Substitutions in a nanobody directed at a Thermotogota PSP1 C-terminal domain-containing protein

The starting design was a nanobody (VHH) of 113 residues that took up no reliable position on its target, a PSP1 C-terminal domain-containing protein from Thermotogota. All structures were computed, and the verdicts on binding came from assessing those modelled interfaces, not from measurement.

Target sequence: MELKARAVGVEIIPKGKIIYYSVPNGDEYERGDLVLVLGDFGLEVGKVLIPPREVVIDEVGYELKAVIRKLTDEDLEQYRKNVEDALKAFQICKQKIKEHGLPMKLLYAKYTFDRTRLIFFFSAEGRVDFRELVRDLAKIFKTRIELRQVGVRDEMKFFGGLGLCGLPTCCSTFLREFTSVTLKHAKKQQMMINPAKISGPCRRLLCCLTYEYDFYEKELEGIPDEGSTITYEGKRYKVVNVNVFLRTVTLFSEQEGEMIKLPFDYFRKGE

Starting binder sequence: DVQLQASGGGSVQAGGSLRLSCVASQNLDDFVVLGWYRQVPGSQRERVALIYSRNTDYAGSVEGRFTISRDNAKNSIYLQMNNLKPEDSAVYYCRAESRNSYWGQGTQVTVSS

Structure prediction before any mutation:
């Protein structure tokens, strides 16, 4: 029997990943409620996006911490002041980055709820020496300063953009976690391998390649992979093409120099 | 690494009192949330009391009877348990949380009718 817990899905960073937190039985939570939780940087305010549901503890993939409480009216006042001051801190940090000539792009700033830390999120194409920046910021803000580098797909969440399909990118609208996308995903979906056609505005492989992966995996079940060798009518052939739309497998015999096309039905006899 | 040593458990008659102590191997200000949990055999650990920032929170079943406190000079957290009931019998664990969670080894509390 798998252990389960009652939990809510919480967004701490705007458009960031949803993190589950446990809640007591009988407590009511609604989408949009603000809650105090223990996050990566300390006491943090999160927004409930998934109302209470059962989760399997082992499937969560991290320690399931508890919601501390819903924000009170006093908490809301503190939170609003923290957000307002973080916006001011963002502008100050942005100017200091320019003054220091640092090759980094500031994306977001936040205080922990109790203001024990001020965190700046940034992107950069390499390692950046920001020791002097931190020293300056610490003098200005009189609190522990933390700079956190984020990846290019996380950068897109803050700036937005259009996907190759002409719609706003998934990472700027609804996709909150990234699945590793590989050339295997592209090959399974019969896409021509062209970096400009399978890479998004963040210069990584398109996340949307994962949406149709299950269809291609199902349609290709029992079909030999491109590059494999099979025996047909007593002869060895190399699979040089699999076309999921025409439902054909193209075979080539190096020894005889011939090409043969077989329908998917040949490989799925008795399915 | 962080170590928590719990003590102060024992047997007591219903209506009695006990004071649990938990000594941390480092300054309590290194943690964000401190607390006491309890567990009866066959059940999950349940939250009893928390202390964080300037707030304390208690489970409804112990409110008014239990008091959580801390002493930074001794790196210790305490649970004063008054008016004990047989249903309070459990193993009590202290917990200290920051980015990671740390648990004490537990101390048994047994309340006789």
């Amino acid at each position: 029997m798998e252990l389960k817990a009652r939990a809510v899905g919480v967004e701490i960073i705007p458009k960031g990943k949803i993190i589950y937190y446990s809640v007591p039985n009988g407590d009511e939570y609604e989408r949009g409620d603000l809650v105090l939780v223990l996050g990566d940087f300390g006491l943090e305010v999160g927004k409930v996006l998934i109302p209470p549901r059962e989760v399997v503890i082992d499937e969560v993939g991290y320690e399931l911490k508890a919601v501390i409480r819903k924000l009170t009216d006093e908490d809301l006042e503190q939170y609003r002041k923290n957000v307002e001051d973080a916006l001011k801190a963002f502008q100050i940090c942005k100017q200091k980055i320019k003054e220091h000539g640092l090759p980094m792009k500031l994306l977001y700033a936040k205080y922990t709820f109790d203001r024990t830390r001020l965190i700046f999120f940034f992107s950069a194409e390499g390692r950046v020496d920001f020791r002097e920046l931190v020293r300056d910021l610490a003098k200005i803000f009189k609190t522990r300063i933390e700079l956190r580098q984020v990846g290019v797909r996380d950068e897109m969440k803050f700036f937005g953009g259009l996907g190759l399909c002409g719609l706003p990118t998934c990472c700027s609208t609804f996709l909150r976690e990234f699945t590793s996308v590989t050339l295997k995903h592209a090959k399974k979906q019969q896409m021509m391998i062209n970096p400009a056609k399978i890479s998004g505005p963040c210069r990584r492989l398109l996340c949307c390649l994962t949406y149709e992966y299950d269809f291609y995996e199902k349609e290709l079940e029992g079909i030999p992979d491109e590059g494999s060798t099979i025996t047909y009518e007593g002869k060895r052939y190399k699979v040089v093409n699999v076309n999921v739309f025409l439902r054909t497998v193209t075979l080539f015999s190096e020894q005889e120099g011939e090409m043969i096309k077989l329908p998917f039905d040949y490989f799925r006899k008795g399915e | 690494d962080v170590q928590l040593q719990a003590s102060g458990g024992g047997s007591v008659q219903a209506g009695g009192s006990l004071r649990l102590s938990c000594v941390a191997s480092q300054n309590l200000d290194d943690f964000v949330v401190l607390g006491w949990y309890r567990q009866v055999p066959g059940s999950q650990r349940e939250r009893v009391a928390l202390i964080y920032s300037r707030n304390t929170d208690y489970a409804g079943s112990v409110e008014g009877r239990f008091t959580i406190s801390r002493d930074n000079a001794k790196n210790s957290i305490y649970l004063q348990m008054n008016n004990l009931k047989p249903e309070d019998s459990a193993v009590y664990y202290c917990r200290a949380e920051s980015r990671n969670s740390y648990w004490g080894q537990g101390t048994q509390v047994t309340v006789s009718s």

Residues were numbered sequentially along each chain, not by an antibody scheme. Every change was made in the binder, and each trial was built on and compared with the incumbent, the best design up to that point.

In trial 1, Arg99Ile made the nanobody a poorer predicted binder than the starting design. The change replaced a long, positively charged CDR3 side chain with a branched hydrocarbon. Neither version docked convincingly, so no particular contact could account for the decline.

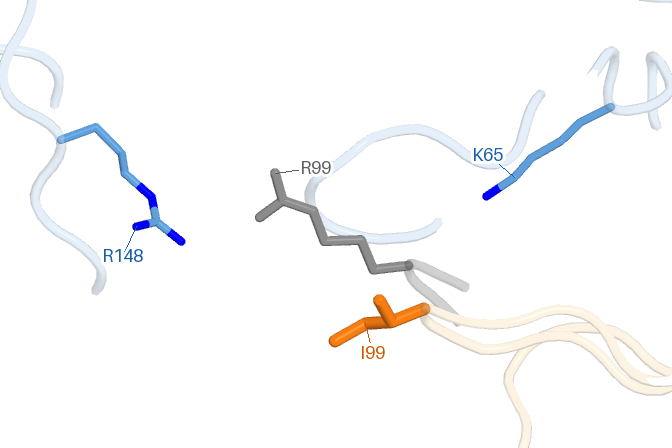
Arg99Ile with target Lys65 and Arg148, showing the old side chain in gray, the new one in orange and target residues in blue. Here and below, any dashes link polar atoms that lie close in one sampled model; a bond that most other predictions lack is treated as absent in the text.

In trial 2, the binder carrying Asn55Arg/Arg99Phe showed a loss of predicted affinity. It gained a positive charge in CDR2 and exchanged one in CDR3 for an aromatic ring. Its placement remained uncertain, and the effects of the two changes could not be separated.

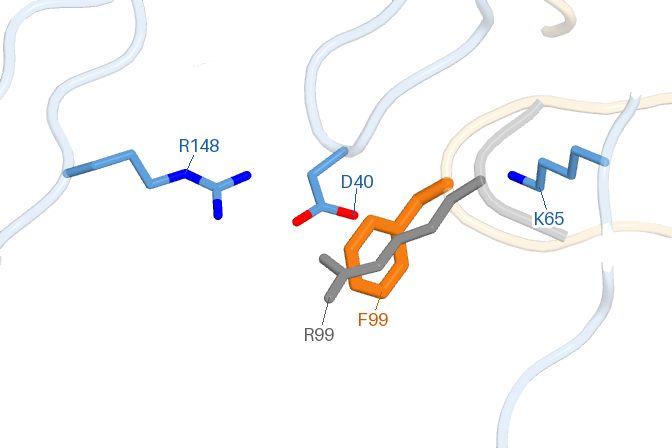
Arg99Phe with target Asp40, Lys65 and Arg148.

For Ser101Gln, in trial 3, the predicted outcome was a loss of affinity. A longer polar side chain at this CDR3 position offered more reach for hydrogen bonding, but the binder still had no defined interface from which to read a cause.

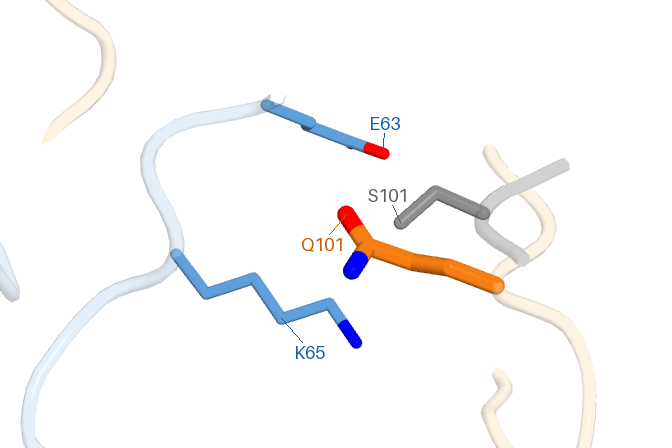
Ser101Gln with target Glu63 and Lys65.

In trial 4, the affinity of the Ser53Leu variant probably sank below that of the incumbent. Replacing a small hydroxyl side chain in CDR2 with a larger hydrophobic one did not settle the binder on the target, and the result had no evident structural explanation.

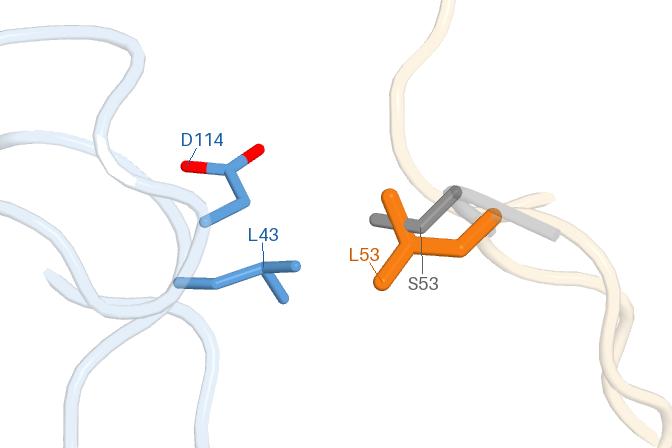
Ser53Leu with target Leu43 and Asp114.

In trial 5, Tyr52Leu/Ser101Ile yielded a poorer binder than the incumbent, as modelled. Aliphatic side chains replaced an aromatic ring in CDR2 and a serine in CDR3. No trustworthy contacts were available for either position, before or after.

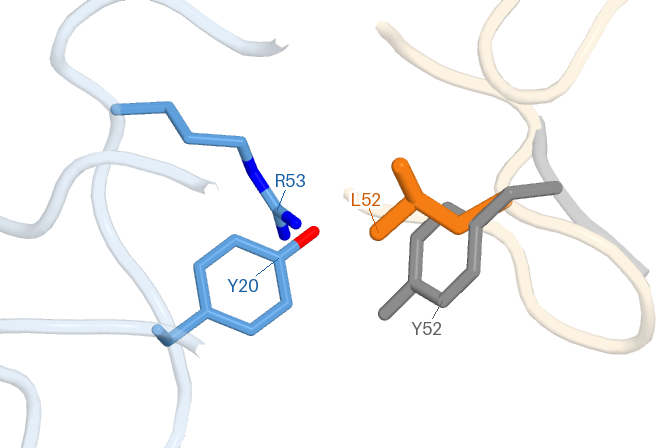
Tyr52Leu with target Tyr20 and Arg53, the old binder laid onto the new pose.

In trial 6, the binder carrying Tyr52Asn/Arg95His showed lower computed affinity. The changes substituted a small amide for the CDR2 ring and a shorter, mostly neutral side chain for a CDR3 arginine. Docking was again unresolved and offered no explanation, and the starting design remained the incumbent.

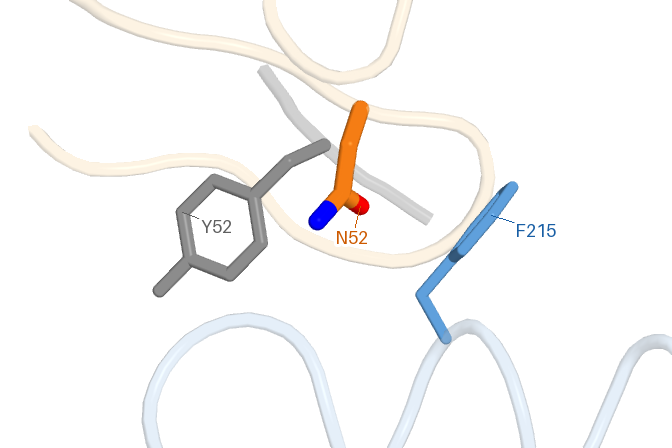
Tyr52Asn with target Phe215, the old binder laid onto the new pose.

For Asp57Ser, in trial 7, the prediction was a large gain of affinity. The binder now adopted a well-defined pose, in which Ser57 of CDR2 lay against target Ile68, a strand residue, and hydrogen-bonded to its backbone. A serine hydroxyl can donate a hydrogen bond in a confined space, whereas an aspartate carboxylate normally cannot donate one and is costly to remove from water. That difference plausibly allowed CDR2 to approach the strand closely. The change was carried forward.

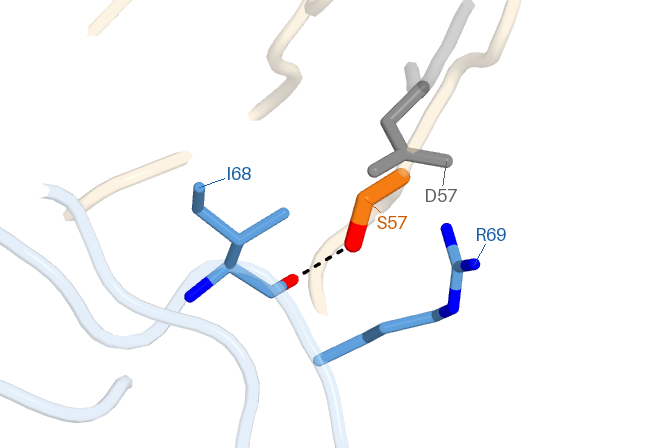
Asp57Ser with target Ile68 and Arg69.

In trial 8, the affinity of the Ser57Ile/Ser98Asn variant probably fell below that of the new incumbent. Ile57 lacked the hydrogen bond to target Ile68 and only grazed Ile68 and Arg69. In CDR3, where Ser98 had merely brushed target Leu38 and Lys65, the backbones of Asn98 and Arg99 formed hydrogen bonds to Lys65. However, binder Tyr37 lost its packing against target Ala66, and binder Glu46 and Arg47 lost theirs against target Pro24. The bulkier residue at 57 may have displaced the framework, although the paired changes left this unproven. Neither was kept.

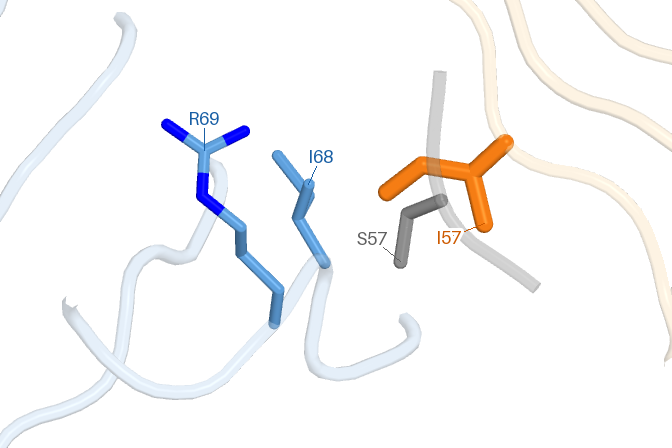
Ser57Ile with target Ile68 and Arg69.

In trial 9, Tyr52Phe/Ser98Asn made the nanobody a better predicted binder than the incumbent. Tyr52 had rested on target Leu36, Leu43, Ile68 and Arg69 and hydrogen-bonded to Arg69. Phe52 preserved the packing without that bond, and the backbone of binder Thr56 gained a hydrogen bond to Arg69. Asn98, like the serine before it, made only marginal contact with target Leu38 and Lys65. The largely hydrophobic patch may have suited a ring without a hydroxyl, but neither change was tested alone. Both were carried forward.

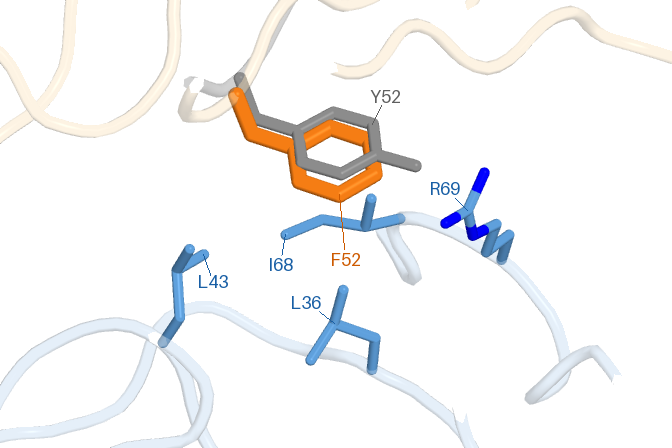
Tyr52Phe with target Leu36, Leu43, Ile68 and Arg69.

In trial 10, the binder carrying Ser53Gly showed a loss of predicted affinity. Ser53 had made light contact with target Leu43 and Asp114, while Gly53 made none that persisted. So small a difference in contacts explained little, though glycine may also have loosened CDR2 next to Phe52. Serine was retained.

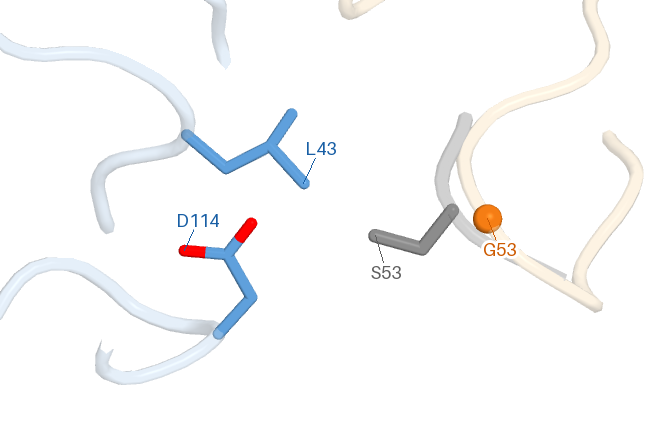
Ser53Gly with target Leu43 and Asp114.

For Thr56Ala/Ser101Tyr, in trial 11, the predicted outcome was a large loss of affinity. In the incumbent, the Thr56 backbone had bonded to target Arg69, and Ser101 had just reached target Glu63. The variant could no longer be placed reliably. Alanine retains the backbone groups needed for such a bond, so any harm at 56 was presumably indirect, through local conformation. Alternatively, tyrosine may have been too large beside the target loop containing Glu63.

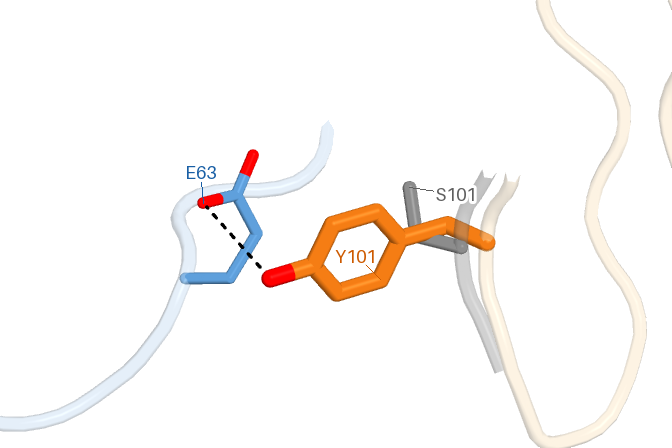
Ser101Tyr with target Glu63.

In trial 12, the affinity of the Glu97Tyr/Arg99Lys variant probably sank far below that of the incumbent. Glu97 had lain against target Leu38, and Arg99 had hydrogen-bonded to the backbone of target Asp40 despite the nearby positive charges of target Arg117 and Arg148. With both CDR3 residues replaced, the defined pose disappeared. Lysine kept the potentially repulsive charge while giving up arginine's broader hydrogen-bonding group, and tyrosine added bulk and removed a negative charge. Either could have been responsible, and both were discarded.

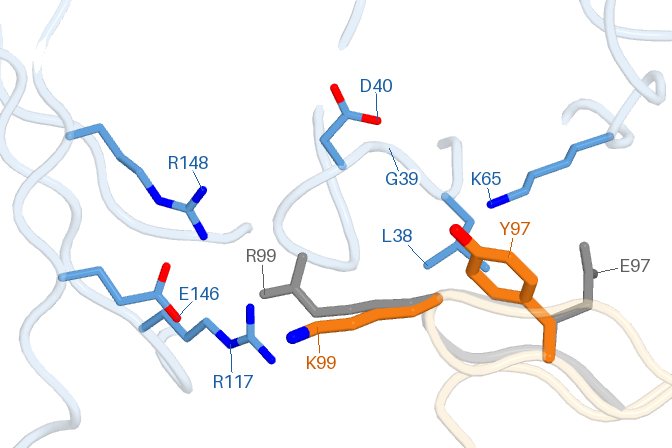
Glu97Tyr/Arg99Lys, the variant laid onto the earlier design's pose, with target Leu38, Gly39, Asp40, Lys65, Arg117, Glu146 and Arg148.

In trial 13, Asn55Gly/Arg95Ser produced a better binder than the incumbent, as modelled. Position 55 in CDR2 only skimmed target Arg69 with either residue. In CDR3, Arg95 had formed a salt bridge with target Glu63 and a hydrogen bond to the backbone of target Leu64, whereas Ser95 had no lasting contact. Binder Glu97 also lost its packing against target Leu38. In exchange, binder Arg54 gained a backbone hydrogen bond to target Arg69 and packing against target Phe113, and framework Glu46 bonded to the backbone of target Asn25. Glycine may have eased the CDR2 turn, or removing the long arginine may have let the binder reseat. The salt bridge was thus dispensable in this combination, and both changes were carried forward.

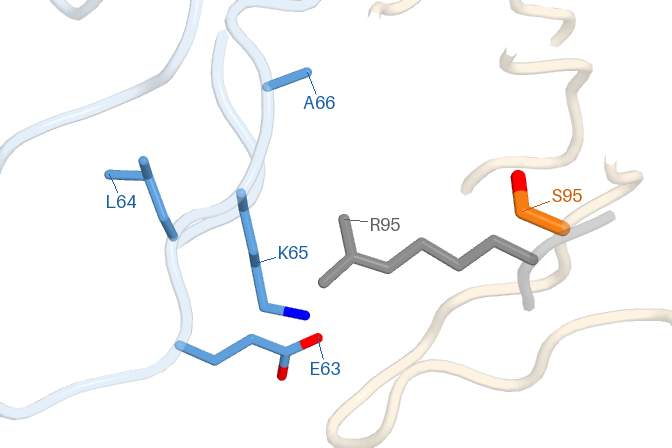
Arg95Ser with target Glu63, Leu64, Lys65 and Ala66.

In trial 14, the binder carrying Ser57Lys/Ala59His showed a large loss of predicted affinity. Ser57 had bonded to and lain against target Ile68, and Ala59 had rested on target Pro24. Enlarging both CDR2 residues left the binder without a dependable pose. Crowding at either site was a plausible cause, as was the lysine's positive charge near target Arg69.

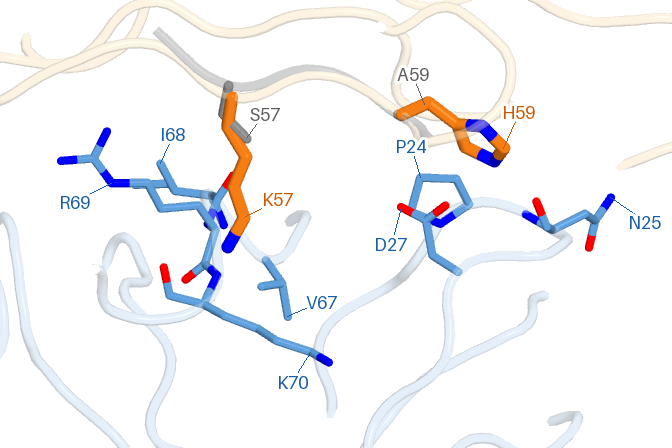
Ser57Lys/Ala59His, the variant laid onto the earlier design's pose, with target Pro24, Asn25, Asp27, Val67, Ile68, Arg69 and Lys70.

For Ser57Gln, in trial 15, the prediction was a large loss of affinity. This single change was enough to abolish the well-defined pose in which Ser57 had bonded to the backbone of target Ile68. Because glutamine is neutral and can donate hydrogen bonds, the result suggested that polarity alone was insufficient and that the side chain also had to be short.

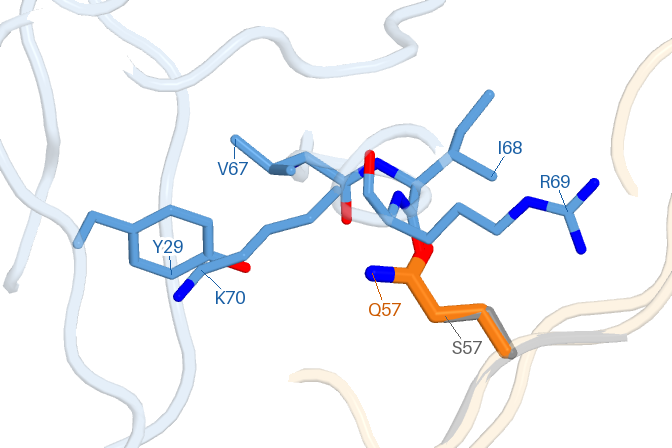
Ser57Gln, the variant laid onto the earlier design's pose, with target Tyr29, Val67, Ile68, Arg69 and Lys70.

The best design overall was that of trial 13, carrying Tyr52Phe/Asn55Gly/Asp57Ser/Arg95Ser/Ser98Asn. It was predicted to bind far better than the starting design, and its interface was modelled with confidence.

Final binder sequence: DVQLQASGGGSVQAGGSLRLSCVASQNLDDFVVLGWYRQVPGSQRERVALIFSRGTSYAGSVEGRFTISRDNAKNSIYLQMNNLKPEDSAVYYCSAENRNSYWGQGTQVTVSS

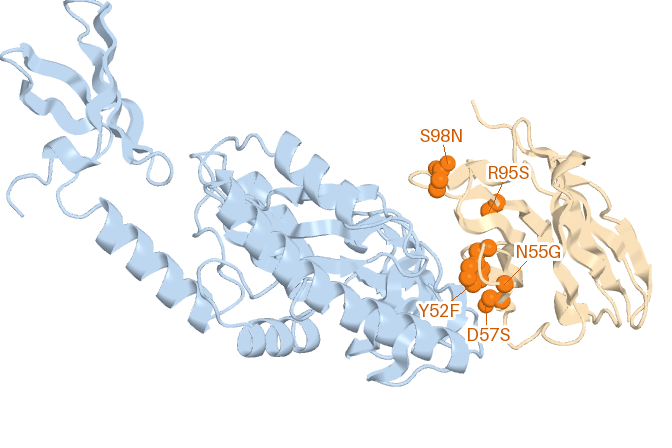
The whole final complex, with the target in pale blue, the binder in pale orange and side chains that differ from the start as orange spheres.

Taken together, the predictions favored a binder whose CDR2 fitted closely against the target strand at Ile68 and Arg69. The clearest preference was for a small, neutral hydrogen-bond donor at binder position 57, where serine outperformed aspartate and glutamine in direct comparisons, and variants containing isoleucine or lysine also fared worse. An aromatic ring at 52 covered target Leu36, Leu43 and Ile68, with binder Val32 and Leu50 extending the hydrophobic contact, and the backbones of binder Arg54 and Thr56 engaged target Arg69. Serine was preferred to glycine at 53. Phe52, Asn98, Gly55 and Ser95 were supported only in their respective pairs.

The modelled interface also drew on the framework. Binder Tyr37 lay against target Ala66, and binder Arg47 formed a salt bridge with target Asp27 and hydrogen bonds to the backbone of Val67 and Ile68. Binder Glu46, Arg47 and the small CDR2 residue Ala59 all rested on target Pro24. CDR3 supplied a polar edge, with Glu97 paired to target Lys65, Arg99 bonded to the backbone of target Asp40, and Ser101 bonded to target Glu63 and Lys65, although Glu97 and Arg99 each also lay near a like charge. The predictions disfavored charge or bulk at 57 and, on the less certain evidence of paired changes, large rings at 59, 97 and 101.